Tuning a nanobody against a Tox-HNH-HHH domain-containing protein

The target is a bacterial Tox-HNH-HHH domain-containing protein, possibly just one domain of it: MGNRFYDKEYKGRDIEFKSDNFSNGPRSKESLDRMNRQIDKDALGKEAGTANPHWHFEHDPTKADEMKPILDKLKENNIPWTWGKDAPSF

The starting nanobody, numbered sequentially along its chain: QVQLQESGGGLVQAGGSLRLSCAASGSISSNDIMGWYRQAPGKEREFVAAITYNDLTKYADSVKGRFTISRDNAKNTVYLQMNSLKPEDTAVYYCAVRLGADGGKKYWGQGTQVTVSS

Every structure and binding outcome here comes from computation rather than experiment.

What does I51P/L56P/G104A do to the starting design, our first template? Prediction: computed binding goes down sharply. In the template, CDR2's L56 lies against target D40, K41 and L44, while I51 and CDR3's G104 only graze the target. The mutant cannot be placed reliably, so its contacts are unknown. Proline restricts the backbone and removes a hydrogen-bond donor, so two of them may distort CDR2.

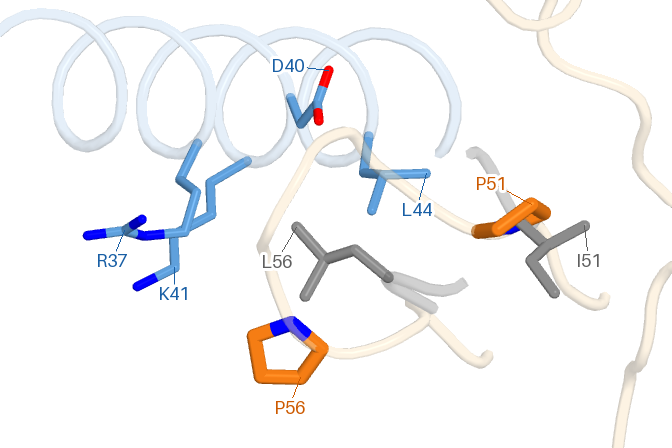
L56P and I51P overlaid on the template's pose near target R37, D40, K41 and L44, with old side chains gray, new ones orange and target residues blue. These views use one predicted model apiece and draw its polar contacts as dashes; the text goes by what most predictions agree on, which may be fewer bonds.

How does N54K/G104H fare? Prediction: it binds more weakly, with no dependable pose. Binder N54, in CDR2, sits at the edge of target D40, and G104 skims target E76 and N78. A lysine near an aspartate looks attractive, but both replacements are larger, and either could crowd the interface.

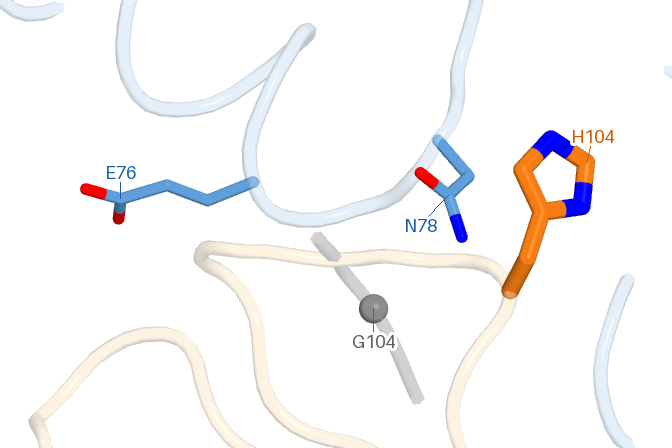
G104H overlaid on the template's pose beside target E76 and N78.

What about S30G/A50G/L99I, with a mutation in each CDR? Prediction: the mutant comes out far behind and its placement is uncertain. The original residues only brush target K73, L44 and E76, respectively, so lost contacts explain little. The added glycines may loosen the loops.

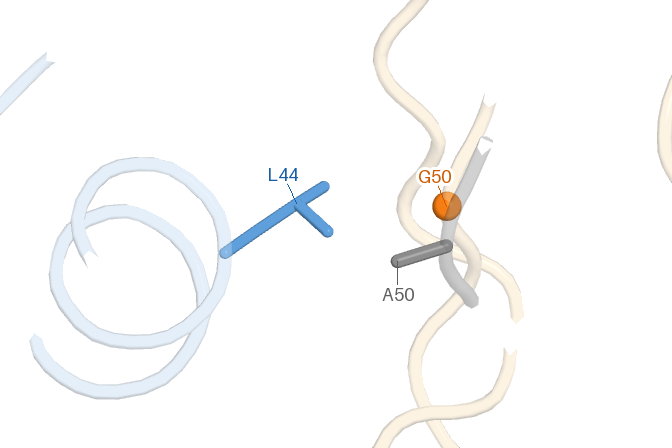
A50G beside target L44.

What happens with I33K/G100Q? Prediction: binding is greatly diminished, and no reliable pose emerges. CDR1's I33 rests on target A43 and E47, while CDR3's G100 hardly reaches target E76. Lysine might pair with E47, but it also puts a charge where a nonpolar side chain fitted against a helix. That is a possible cost, though it cannot be separated from G100Q.

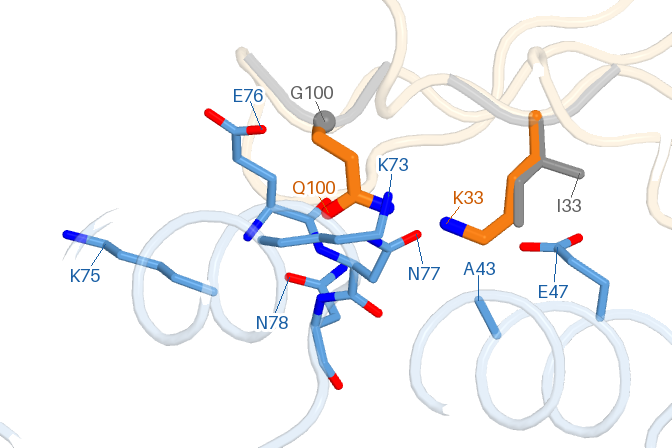
I33K and G100Q overlaid on the template's pose, with target residues including A43, E47 and E76.

Next, how does A50F/L56A/G103L compare? Prediction: computed binding drops steeply, leaving the pose unresolved. Phenylalanine adds a large ring beside target L44, and alanine removes most of the side chain that covered target D40, K41 and L44. Leucine may also disturb the CDR3 backbone, which at G103 hydrogen-bonds to target N78. Any of these could contribute.

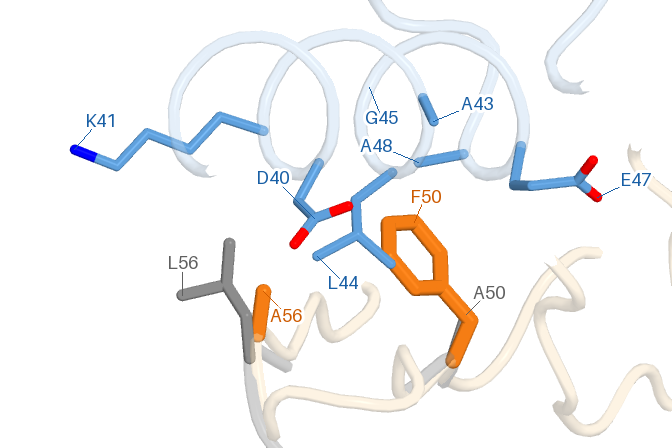
L56A and A50F overlaid on the template's pose, with target residues including D40, K41 and L44.

What comes of adding negative charge with N31D/K58E? Prediction: this mutant falls behind, without a trustworthy pose. CDR1's N31 hydrogen-bonds to target K73 and E76, and CDR2's K58 lies along target L44, G45 and A48. Aspartate could suit K73, but it lacks asparagine's donor group and may repel E76. The effect of K58E alone is unknown.

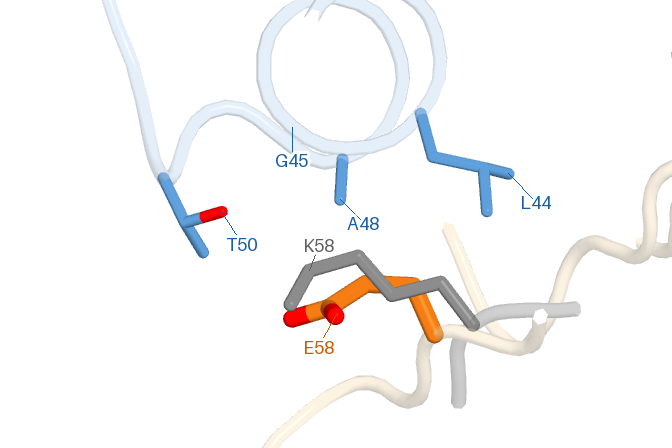
K58E near target L44, G45, A48 and T50.

How does G104D do by itself? Prediction: it binds far more weakly, again with no settled pose. Here a single mutation is responsible, although the glycine makes only glancing contact with target E76 and N78. CDR3 may need glycine's small size or backbone freedom, which would also fit the alanine and histidine mutants. Repulsion from E76 could add to the cost.

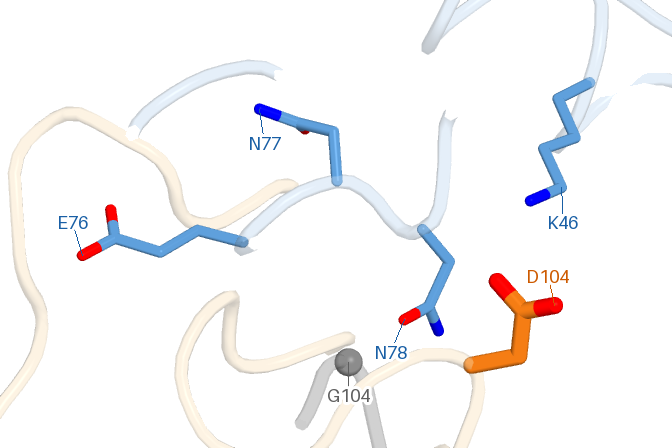
G104D overlaid on the template's pose near target K46, E76, N77 and N78.

Where does S30T/A50V/R98Y land? Prediction: far behind the template, with no convincing placement. CDR3's R98 lies against target E47 and forms a salt bridge with it, which neutral tyrosine cannot do. That is a plausible loss, but the branched side chains added near target K73 and L44 may matter too.

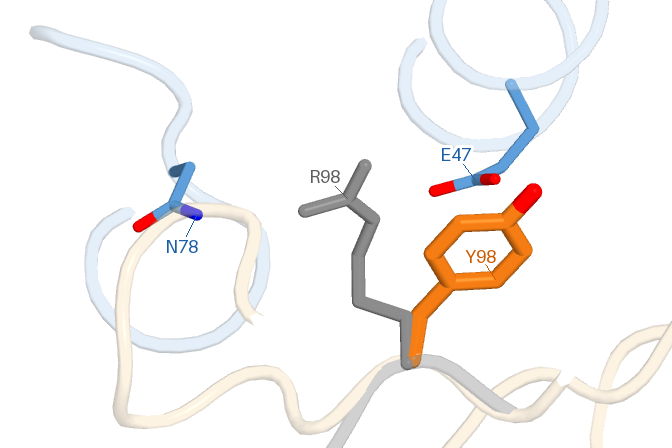
R98Y overlaid on the template's pose beside target E47 and N78.

And A50G/K58D? Prediction: computed binding goes down a long way, and the pose is uncertain. Aspartate is probably too short to cover target L44 as the lysine does. Every mutant that alters binder A50 has also fared badly, hinting that alanine is the size that fits, though it is never changed alone.

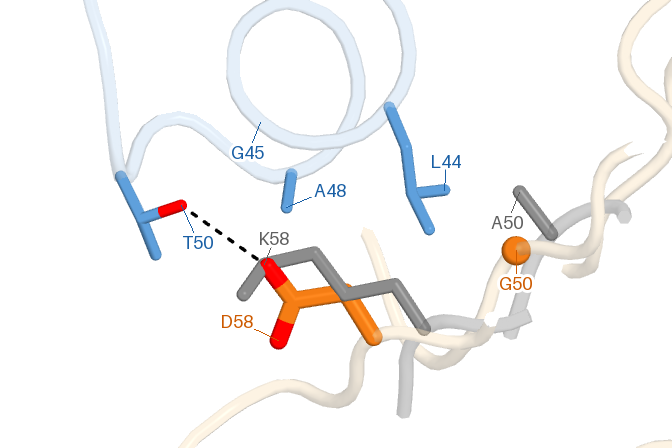
K58D and A50G near target L44, G45, A48 and T50.

What does L56V do alone? Prediction: it boosts binding. Valine keeps leucine's contacts with target D40 and L44 but gives up K41. Meanwhile binder T52 and N54 gain hydrogen bonds to D40 and binder I33 reaches L44, although binder N31 loses its bond to target K73. A shorter side chain that still has some nonpolar bulk may let CDR2 settle closer to the helix. This mutant becomes the template.

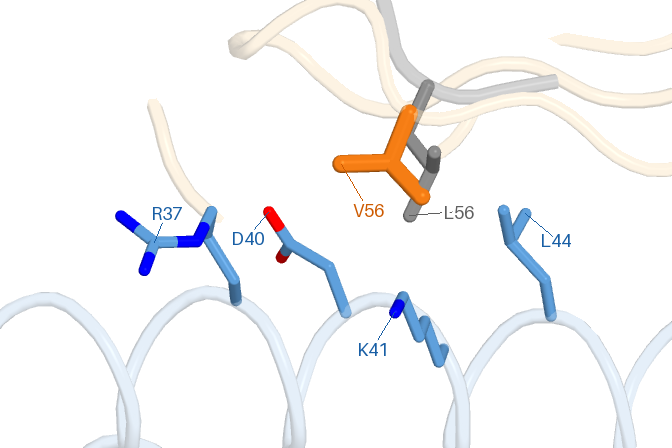
L56V beside target R37, D40, K41 and L44.

With V56 in place, what is the effect of N54L/K58E? Prediction: the mutant binds more tightly. Position 54 trades its hydrogen bond with target D40 for contact with target N36 and a bond from its own backbone to target R37. E58 keeps only L44 of the lysine's target partners. Binder N31 regains target K73, and binder R98 picks up target N77 while losing its salt bridge to E47.

K58E was also part of a weaker mutant, so its partner mutation or the template evidently matters. Neither change can claim the gain alone, and both are carried forward.

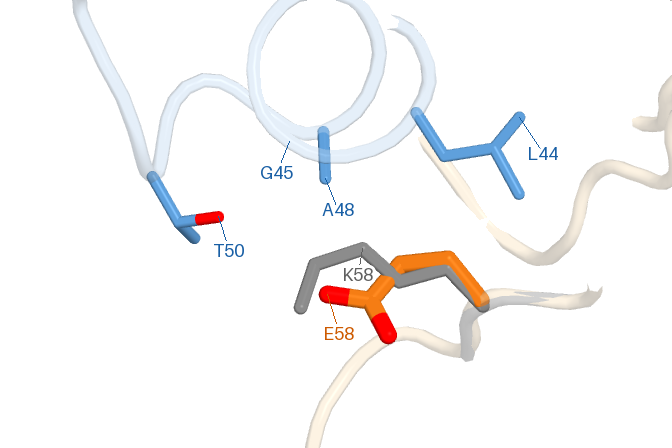
K58E with target L44, G45, A48 and T50.

How does S30I/G100P/A101S perform on this template? Prediction: computed binding goes down. P100 settles against target E76, but I30 and CDR3's S101 make no lasting contact. Binder R98 recovers the E47 salt bridge and loses its hydrogen bond to N77, while binder N31 and I33 let go of target K73 and A43. The weakened CDR1 contacts may outweigh the gains.

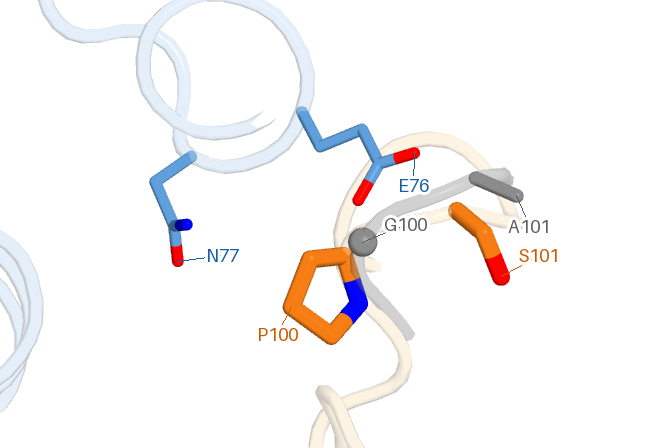
G100P and A101S near target E76 and N77.

What about N31H/T52D/L54V? Prediction: binding is much diminished, and the mutant has no credible pose. All of these positions engage the target: N31 at K73 and E76, T52 at D40 and L44, and L54 at N36 and R37. T52D is a natural suspect, since it swaps a hydrogen-bond partner of D40 for a like charge, but it is not tested alone.

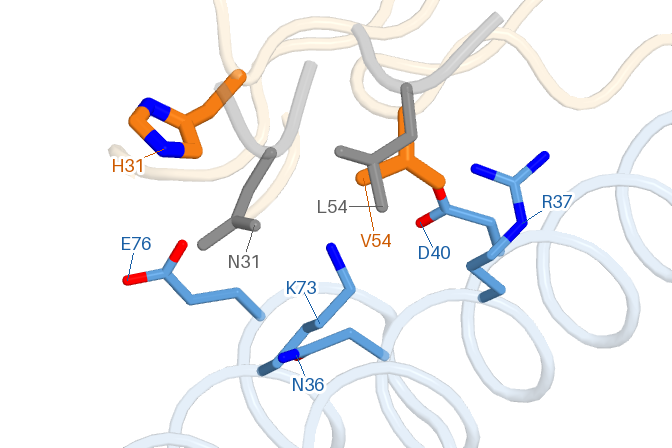
L54V and N31H overlaid on the template's pose near target N36, R37, D40, K73 and E76.

What does A101S do on its own? Prediction: binding stays about level. Neither alanine nor serine holds a contact with the target, which suggests a small side chain here matters little. The salt bridge from binder R98 to target E47 returns without a clear benefit, and the template is unchanged.

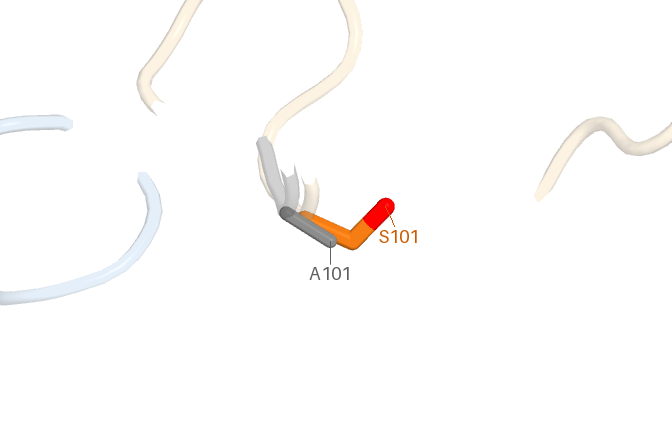
A101S, with no target residue near enough to draw.

How does L54N/G100P compare? Prediction: it comes out behind. The restored asparagine bonds to target D40 again but gives up N36 and R37, while P100 rests on target E76. Binder R98 bridges to E47 and stops leaning on N77. As in the earlier G100P mutant, CDR1 loses contacts with target K73 and A43, so the reversal at 54 cannot take all the blame.

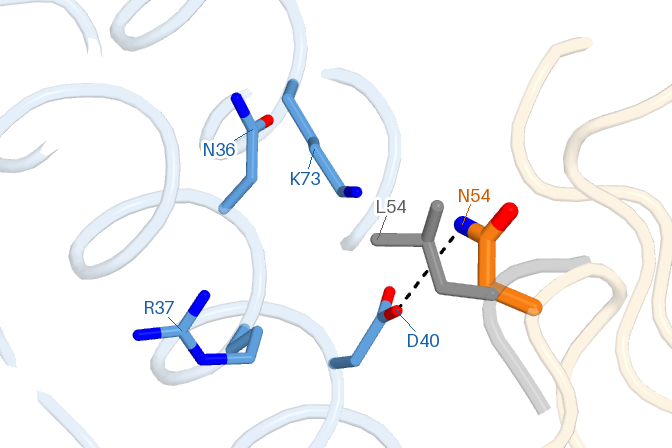
L54N near target N36, R37, D40 and K73.

What happens with S30I/Y53G/G100P? Prediction: computed binding goes up. The proline ring now lies against both target E76 and N77, and binder R98 regains its E47 salt bridge. Binder N31 keeps target K73 but loses its bond to E76, I33 leaves target A43, and V56 leaves target L44. Neither I30 nor either residue at CDR2 position 53 holds a target contact.

S30I and G100P were in a weaker mutant with A101S, which points toward Y53G, perhaps acting through loop shape. The contacts alone do not explain the gain, and all three mutations are kept.

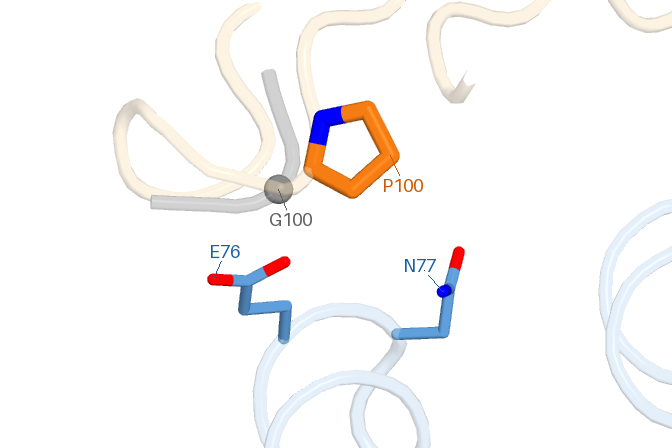
G100P beside target E76 and N77.

That mutant is the best design overall. It carries S30I/Y53G/N54L/L56V/K58E/G100P, has a confidently modelled interface and is predicted to bind far more tightly than the start.

Its sequence is: QVQLQESGGGLVQAGGSLRLSCAASGSISINDIMGWYRQAPGKEREFVAAITGLDVTEYADSVKGRFTISRDNAKNTVYLQMNSLKPEDTAVYYCAVRLPADGGKKYWGQGTQVTVSS

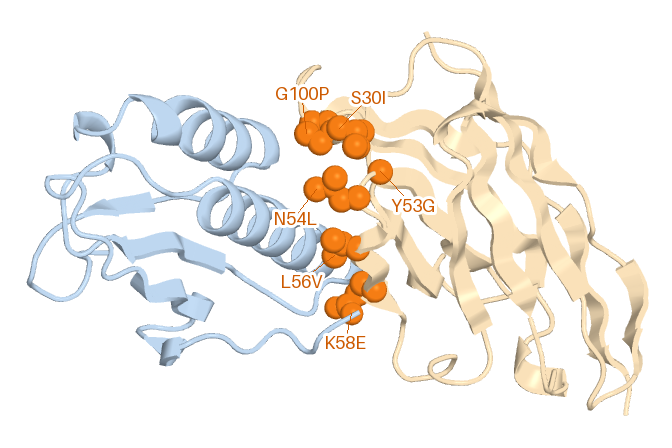
The whole final complex, with the target pale blue, the binder pale orange and side chains that differ from the start as orange spheres.

So what does this target want? The predictions favor a close fit along its helical stretch from N36 to A48. Target L44 is covered by binder I33, T52 and E58, while framework F47 lies against target E47 and A48. Binder T52 supplies a small hydroxyl side chain for target D40, and the backbones of binder L54 and T57 bond to target R37 and K41. At binder position 56, compact, nonpolar valine has the clearest support, since it improves computed binding by itself.

The favored design also answers the target's charges. Target E47 takes salt bridges from binder R98 and K106 and a hydrogen bond from framework Y37, while target K41 pairs with binder E58. On the other helix, binder N31 offers a neutral amide to target K73, and binder P100 sets its ring against target E76 and N77, though that proline comes out ahead only alongside S30I and Y53G.

The predictions argue most directly against aspartate at binder position 104, where glycine looks safest. More tentatively, because these mutations came in groups, they disfavor prolines at binder 51 and 56, resizing A50, putting a charge at 33, removing the charge at 98, and placing aspartate at 31 or 52, next to the target's own acids.